The nanobody covered a face of a DUF4258 domain-containing protein from the Microgenomates group, made up mostly of beta strands and bordered by short loops and helices. Hydrophobic side chains lay across this surface among several lysines and an arginine.

Target sequence: MKIIYTKHAEEKLGTKEAKKFRITKSKIEIITKKPITQENLATGLVRAFGLVDEFRSLCIVYKKENGKIKIITFFPAEKGRYENKILS

Starting nanobody: QVQLQESGGGLVQAGGSLRLSCAASGYNFDDYLNGWYRQAPGKEREFVAAIALEDITVYADSVKGRFTISRDNAKNTVYLQMNSLKPEDTAVYYCAADDLRLFGADYWGQGTQVTVSS

Predicted structure:
Amino acid sequence: MKIIYTKHAEEKLGTKEAKKFRITKSKIEIITKKPITQENLATGLVRAFGLVDEFRSLCIVYKKENGKIKIITFFPAEKGRYENKILS
Amino acid sequence: QVQLQESGGGLVQAGGSLRLSCAASGYNFDDYLNGWYRQAPGKEREFVAAIALEDITVYADSVKGRFTISRDNAKNTVYLQMNSLKPEDTAVYYCAADDLRLFGADYWGQGTQVTVSS
């Protein structure tokens, strides 16, 4: 399955925040394929959650279409932000 | 705080067109998924259309090719253009906003009635 990125997601990967949380395309793609939990937001739209490492987590929003996955955006956080809430 | 207000509902003949508007405030469109849902009497609320950043859209199969969702970031408004309307499109239409940063955090408007006569 081919994974592509929005211009927004590509630009976000270059931000200081993305670098602080060690977010890479490799991590996004691993989590997209094997999330800890996910939610169908609408037909073909998915919000997925996973861990970047022992200290950092990542929420990913993507669209499934025509045998492809399009990464729309992502939101890094300190580990525990999502786990300590009723979010999964 | 997030506020959503629908407008543009009304009575229209089958085959006609109608444009719904959703005035939105209190959030950044790029962090939210904006959408339209509808509920007909005696039925469960169902998904109609949604729009995310970069005008990425998704539609329910029942409206695909007839309805178009769009947004105007300068006006903080989401639109639903409904063409080729059918009596089965009769419902209360709700604007919704889902905070993409949070699981389970969504907001809803009060709804606007759309009635399609044969």

All structures and effects described here came from computation, and none was measured in an experiment. Residues are numbered sequentially along each chain, without an antibody numbering scheme, and substitutions always refer to the nanobody. Each variant was compared with the parent sequence, meaning the best design up to that point.

## Variant 1: L33R

In CDR1, L33 rested against the target's L41 and L45. Replacing it with arginine gave a large predicted loss, and the parent sequence was kept. The variant could not be placed reliably on the target, so its contacts were unknown. A long, positively charged side chain was probably a poor partner for two leucines.

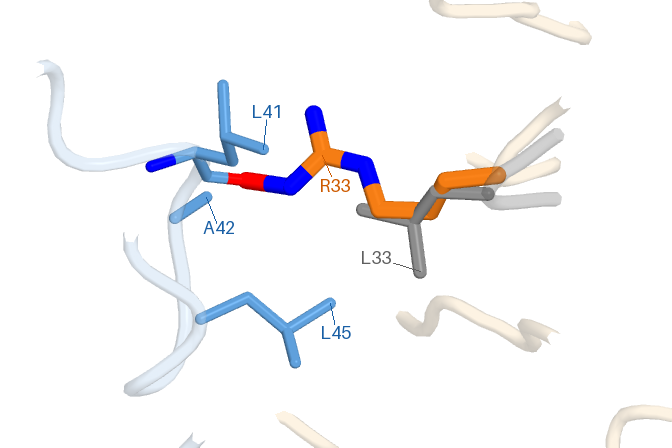
L33R near target L41, A42 and L45, with the old side chain in gray, the new one in orange and target residues in blue. The close-ups each come from a single predicted structure, whose polar contacts are dashed; a bond that most other predictions lack is treated as absent in the text.

## Variant 2: V58Y

V58 in CDR2 lay against target L45 and K63. Tyrosine here was predicted to destabilize the complex severely and was not retained. No dependable binding geometry emerged, possibly because the aromatic ring needed more room than the valine had occupied.

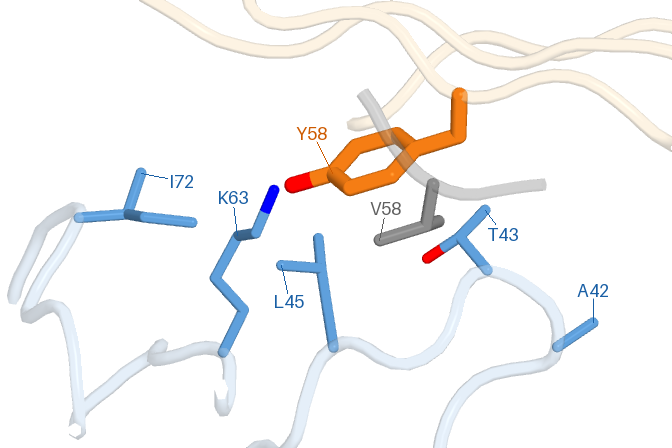
V58Y with target A42, T43, L45, K63 and I72.

## Variant 3: F103P

This substitution removed a CDR3 phenylalanine that touched target E39, R47, F49 and C59. It was computed to be favorable, and the variant became the parent sequence.

Proline kept only the contact with target R47. The backbone hydrogen bond that nanobody L102 had made to that arginine gave way to one from L100, while L33 lost touch with target L41. Reduced packing would not explain a gain, but proline restricts the backbone and may have held CDR3 in a more suitable shape.

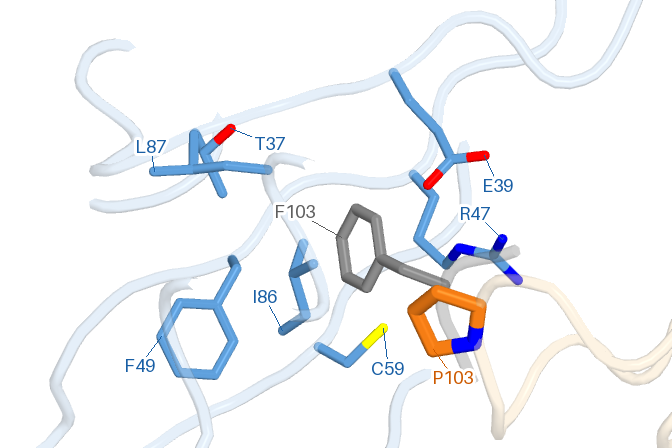
F103P with nearby target residues, including E39, R47, F49 and C59.

## Variant 4: E54K+D99L

E54 in CDR2 contacted target T6 and K7 and hydrogen-bonded to the backbone of K7 and H8. D99 in CDR3 made a backbone hydrogen bond with target R47. Changing both produced a predicted loss, so neither substitution was carried forward.

L99 preserved its bond, but K54 found no stable partner, and nanobody L53 left target T6. In CDR3, L102 reached target Y82 and K85, while R101 approached the like-charged target R81. Lysine cannot accept hydrogen bonds as glutamate does, which made position 54 a likely cause, although the two substitutions were not separated.

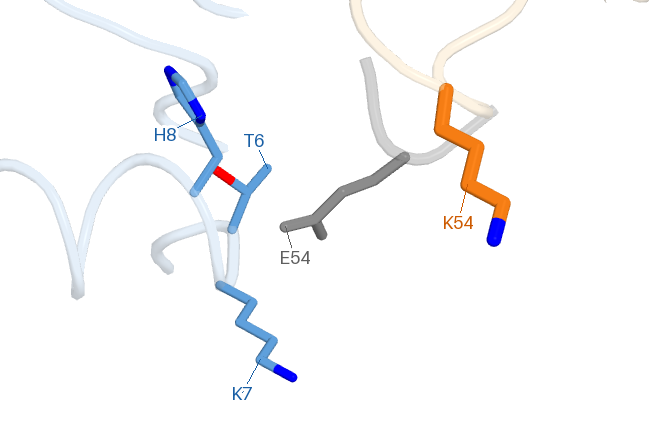
E54K beside target T6, K7 and H8.

## Variant 5: V58Y

Tyrosine was tried again, now with P103 present, in place of the valine that contacted target L45 and K63. The result was a large predicted loss, and valine stayed. Once more the complex could not be modelled with confidence, suggesting that the altered CDR3 did nothing to relieve crowding at this CDR2 position.

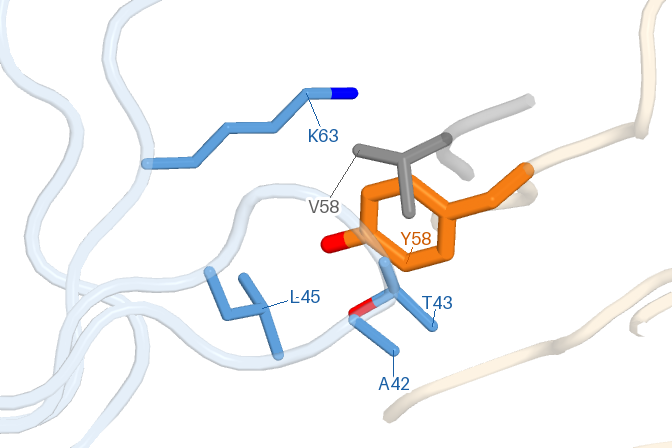
V58Y among target A42, T43, L45 and K63.

## Variant 6: D99T+R101H

Both substitutions fell in CDR3, where D99 had a backbone hydrogen bond with target R47 and R101 leaned on target F75. The pair was computed to be unfavorable and was dropped.

Both interactions survived. H101 also made a backbone hydrogen bond with target Y82, and nanobody L33 regained target L41, so the contacts did not account for the loss.

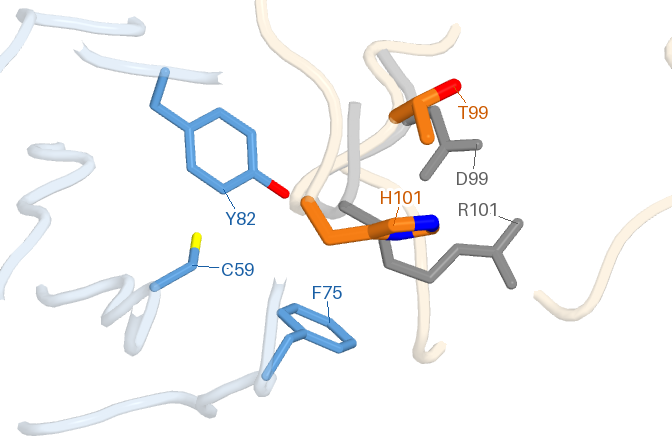
R101H and D99T, shown with target C59, F75 and Y82.

## Variant 7: L100F+L102I

In CDR3, L100 sat against target V61 and F75 and made a backbone hydrogen bond with R47, while L102 only grazed that arginine. Together the substitutions were predicted to stabilize the complex, and both joined P103 in the new parent sequence.

F100 kept the leucine's interactions and extended to target L41 and T73, whereas I102 remained at the margin. The larger ring plausibly covered this mostly hydrophobic patch on the strands more completely, though this variant alone could not assign the gain to either substitution.

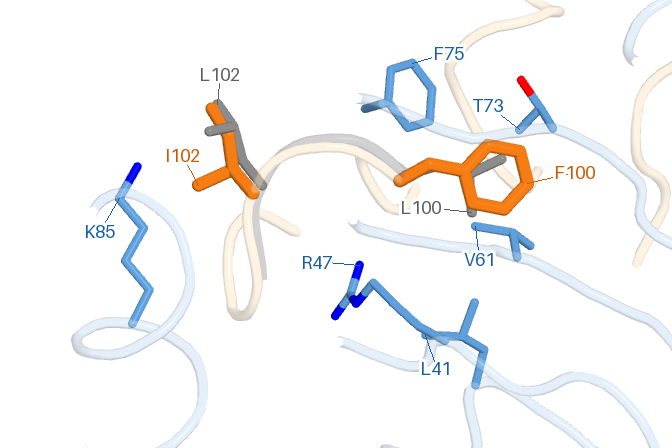
L100F and L102I with target L41, R47, V61, T73, F75 and K85.

## Variant 8: V58G+F100L

This variant removed the valine touching target L45 and K63 and shrank the phenylalanine spanning target L41, V61, T73 and F75. A large predicted loss followed, leaving the parent sequence unchanged.

G58 only brushed target T43, and L100 no longer reached target L41 or T73. Nanobody I56 picked up target L45 and K63, but L33 lost target L45, and E54 lost its bond to the target K7 backbone. Thinning the hydrophobic packing at two places probably cost more than the rearrangement recovered.

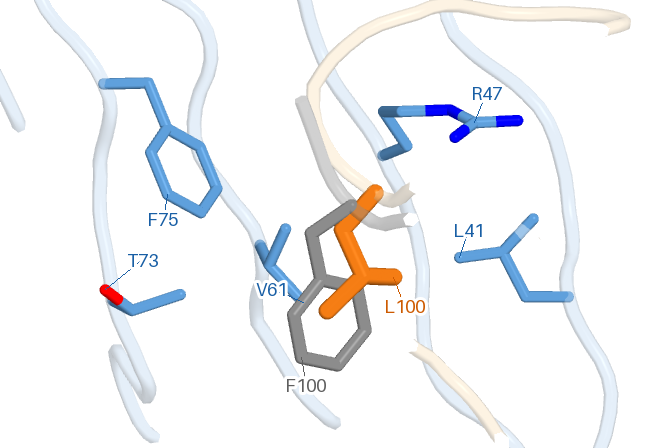
F100L with target L41, R47, V61, T73 and F75.

## Variant 9: L53Y+I56T

Two aliphatic CDR2 residues were exchanged: L53, which touched target T6, H8 and I72, and I56, which touched target K70 and I72. The combination was computed to be strongly unfavorable and was discarded.

Y53 retained only target H8, and T56 only target I72. Nanobody E54 also lost its packing with target T6, and F100 with target T73. A bulkier ring and a smaller polar residue apparently fitted this edge less well, but their separate effects were unknown.

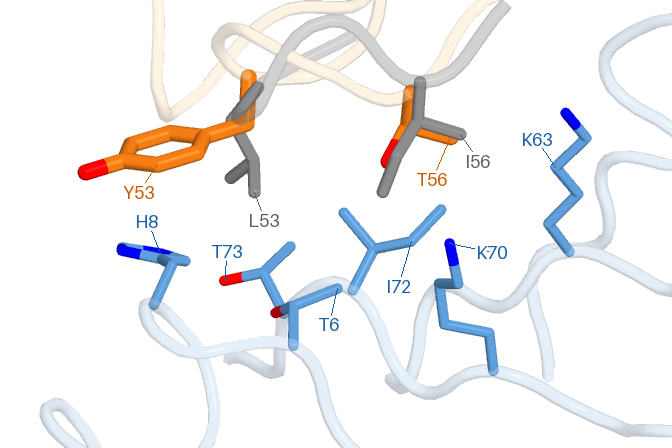
L53Y and I56T with target residues including T6, H8, K70 and I72.

## Variant 10: E54L

Here the glutamate that touched target T6 and K7 and bonded to the backbone of K7 and H8 was changed on its own. Leucine was predicted to destabilize the complex greatly, so E54 remained. No reliable arrangement of the two proteins was found. Backbone NH groups at the start of a helix often welcome a carboxylate, and leucine could offer them no hydrogen bond acceptor.

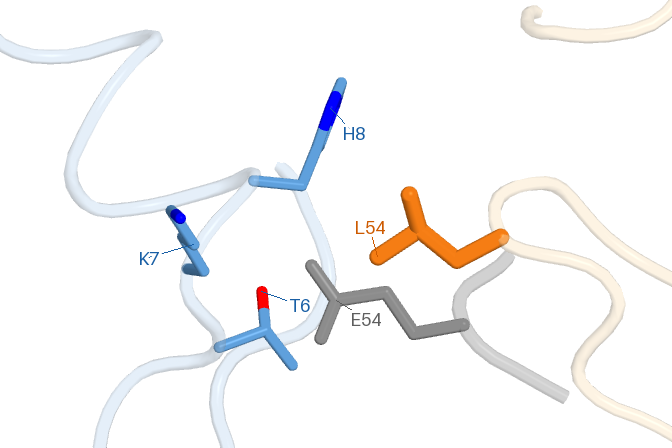
E54L next to target T6, K7 and H8.

## Variant 11: L33E

In the current parent sequence, L33 contacted only target L45. Glutamate in its place gave a predicted loss and was not adopted.

E33 packed against target L41, A42 and T43, with hydrogen bonds to the backbone of A42 and T43 and to the T43 side chain. Meanwhile, nanobody L53 lost target T6, and E54 lost both its packing and its bond with target K7. Unlike arginine, glutamate found polar partners here, but reaching them may have pulled CDR2 out of position.

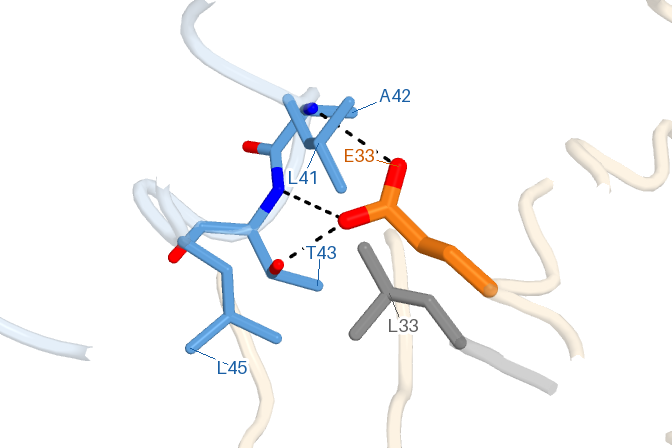
L33E with target L41, A42, T43 and L45.

## Variant 12: D98E

D98 in CDR3 made only glancing contact with target L41 and R47. Lengthening it to glutamate was computed to be essentially neutral, and the parent sequence stood. E98 formed a salt bridge with target R47 but also came close to the negatively charged target E39. The attraction and repulsion may have roughly cancelled.

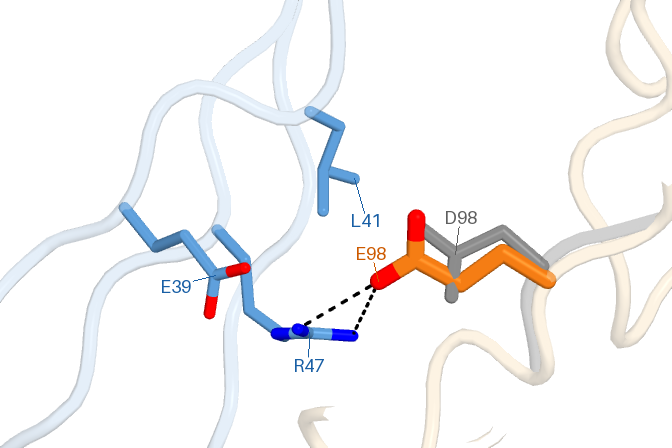
D98E with target E39, L41 and R47.

## Variant 13: E54L+F100L

Leucine replaced both E54, bonded to the backbone of target K7 and H8, and F100, seated on target L41, V61, T73 and F75. The predicted loss was large, and neither substitution was kept. The variant had no trustworthy placement on the target. Because E54L alone had behaved the same way, this said little about position 100.

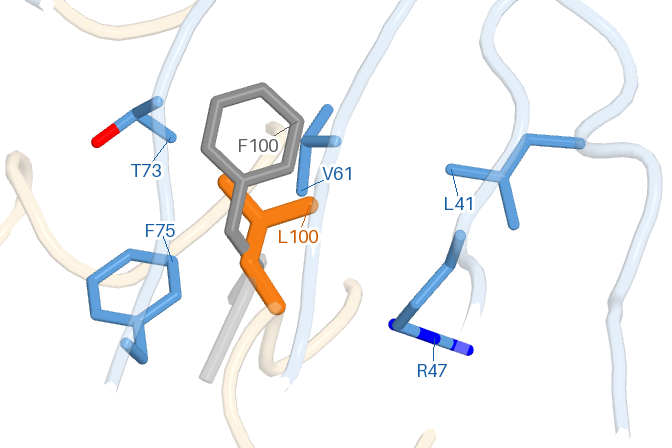
F100L shown against target L41, R47, V61, T73 and F75.

## Variant 14: V58G

This time the valine against target L45 and K63 was removed with F100 left in place. Glycine was predicted to destabilize the complex and was set aside.

G58 hardly reached target T43. Nanobody F100 gained target L45, but L33 lost it, L53 left target T6, and E54 lost its bond to target K7. Valine thus seemed to support its neighbors while fitting a space too tight for tyrosine. The loss was smaller than with V58G+F100L, which argued for phenylalanine at 100, at least in this background.

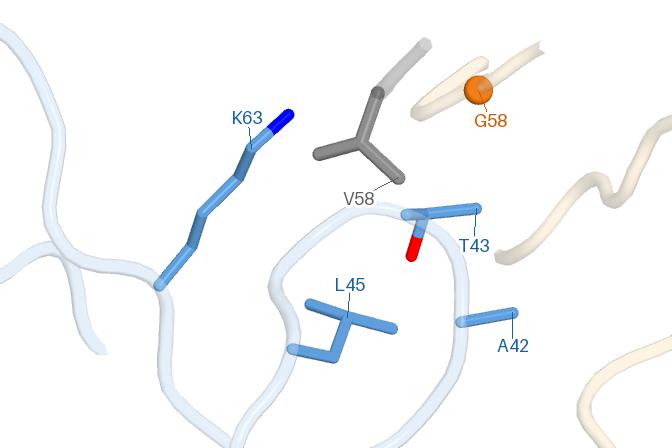
V58G with target A42, T43, L45 and K63.

## Variant 15: L33E+V58G

L33 and V58 both touched target L45, and V58 also met target K63. Replacing them together gave no clear predicted gain or loss, so the parent sequence was retained.

E33 again hydrogen-bonded to target A42 and T43, which G58 only skimmed. Nanobody I56 took up contact with target L45 and R101 with target Y82, although E54 again lost target K7. Since each substitution had been unfavorable alone, their effects were not additive. Removing the valine may have made room for the arrangement that E33 preferred.

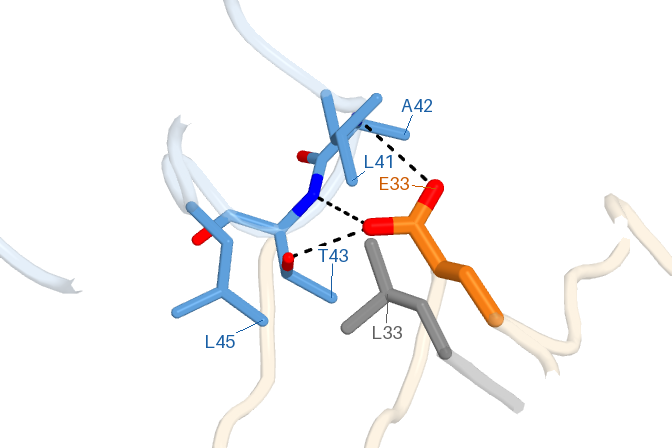
L33E alongside target L41, A42, T43 and L45.

## Variant 16: L33E+E54L

These substitutions replaced the leucine on target L45 and the glutamate bonded to the backbone of target K7 and H8. The pair was computed to be highly unfavorable and was not carried forward.

E33 made its hydrogen bonds to target A42 and T43, while L54 packed against target T6 and I72 with no such bonds. Nanobody I56 shifted from target K70 and I72 to L45. The loss exceeded that of L33E alone, suggesting that new bonds from CDR1 could not replace the polar anchor in CDR2.

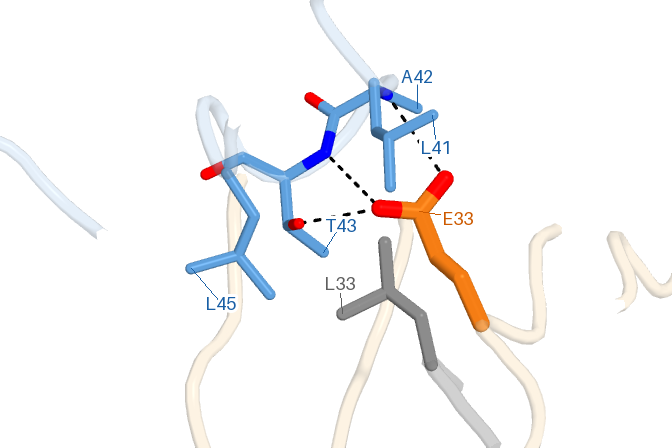
L33E near target L41, A42, T43 and L45.

## What the target favored

The best design was variant 7, carrying L100F+L102I+F103P. It was a predicted gain over the starting nanobody, and its interface was modelled with confidence.

Final nanobody: QVQLQESGGGLVQAGGSLRLSCAASGYNFDDYLNGWYRQAPGKEREFVAAIALEDITVYADSVKGRFTISRDNAKNTVYLQMNSLKPEDTAVYYCAADDFRIPGADYWGQGTQVTVSS

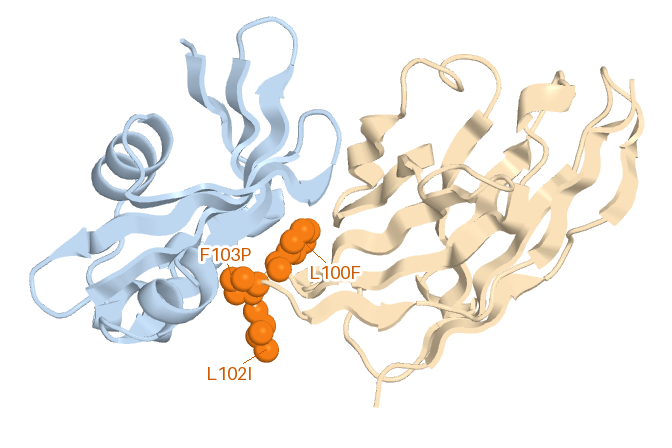
The final complex, with the target in pale blue, the nanobody in pale orange and the side chains that differ from the start as orange spheres.

In CDR3, the predictions favored a large hydrophobic residue at 100, with phenylalanine covering target L41, V61, T73 and F75, and proline at 103, which ended up against target R47 and I86. Positions 99 and 100 held target R47 through backbone hydrogen bonds, and adding a salt bridge from 98 brought no clear benefit. I102 was never tested alone.

In CDR2, they favored glutamate at 54 to accept hydrogen bonds from the backbone of target K7 and H8, and a compact valine at 58 against target L45 and K63. The aliphatic pair L53 and I56 was preferred around target I72, as was leucine at CDR1 position 33 against target L45.

The computed results argued most strongly against leucine at 54, tyrosine at 58, arginine at 33 and the L53Y+I56T pair. Glutamate at 33 and glycine at 58 were tolerated only together, and extra hydrogen bonds brought no predicted gain when they came with a loss of the existing CDR2 contacts.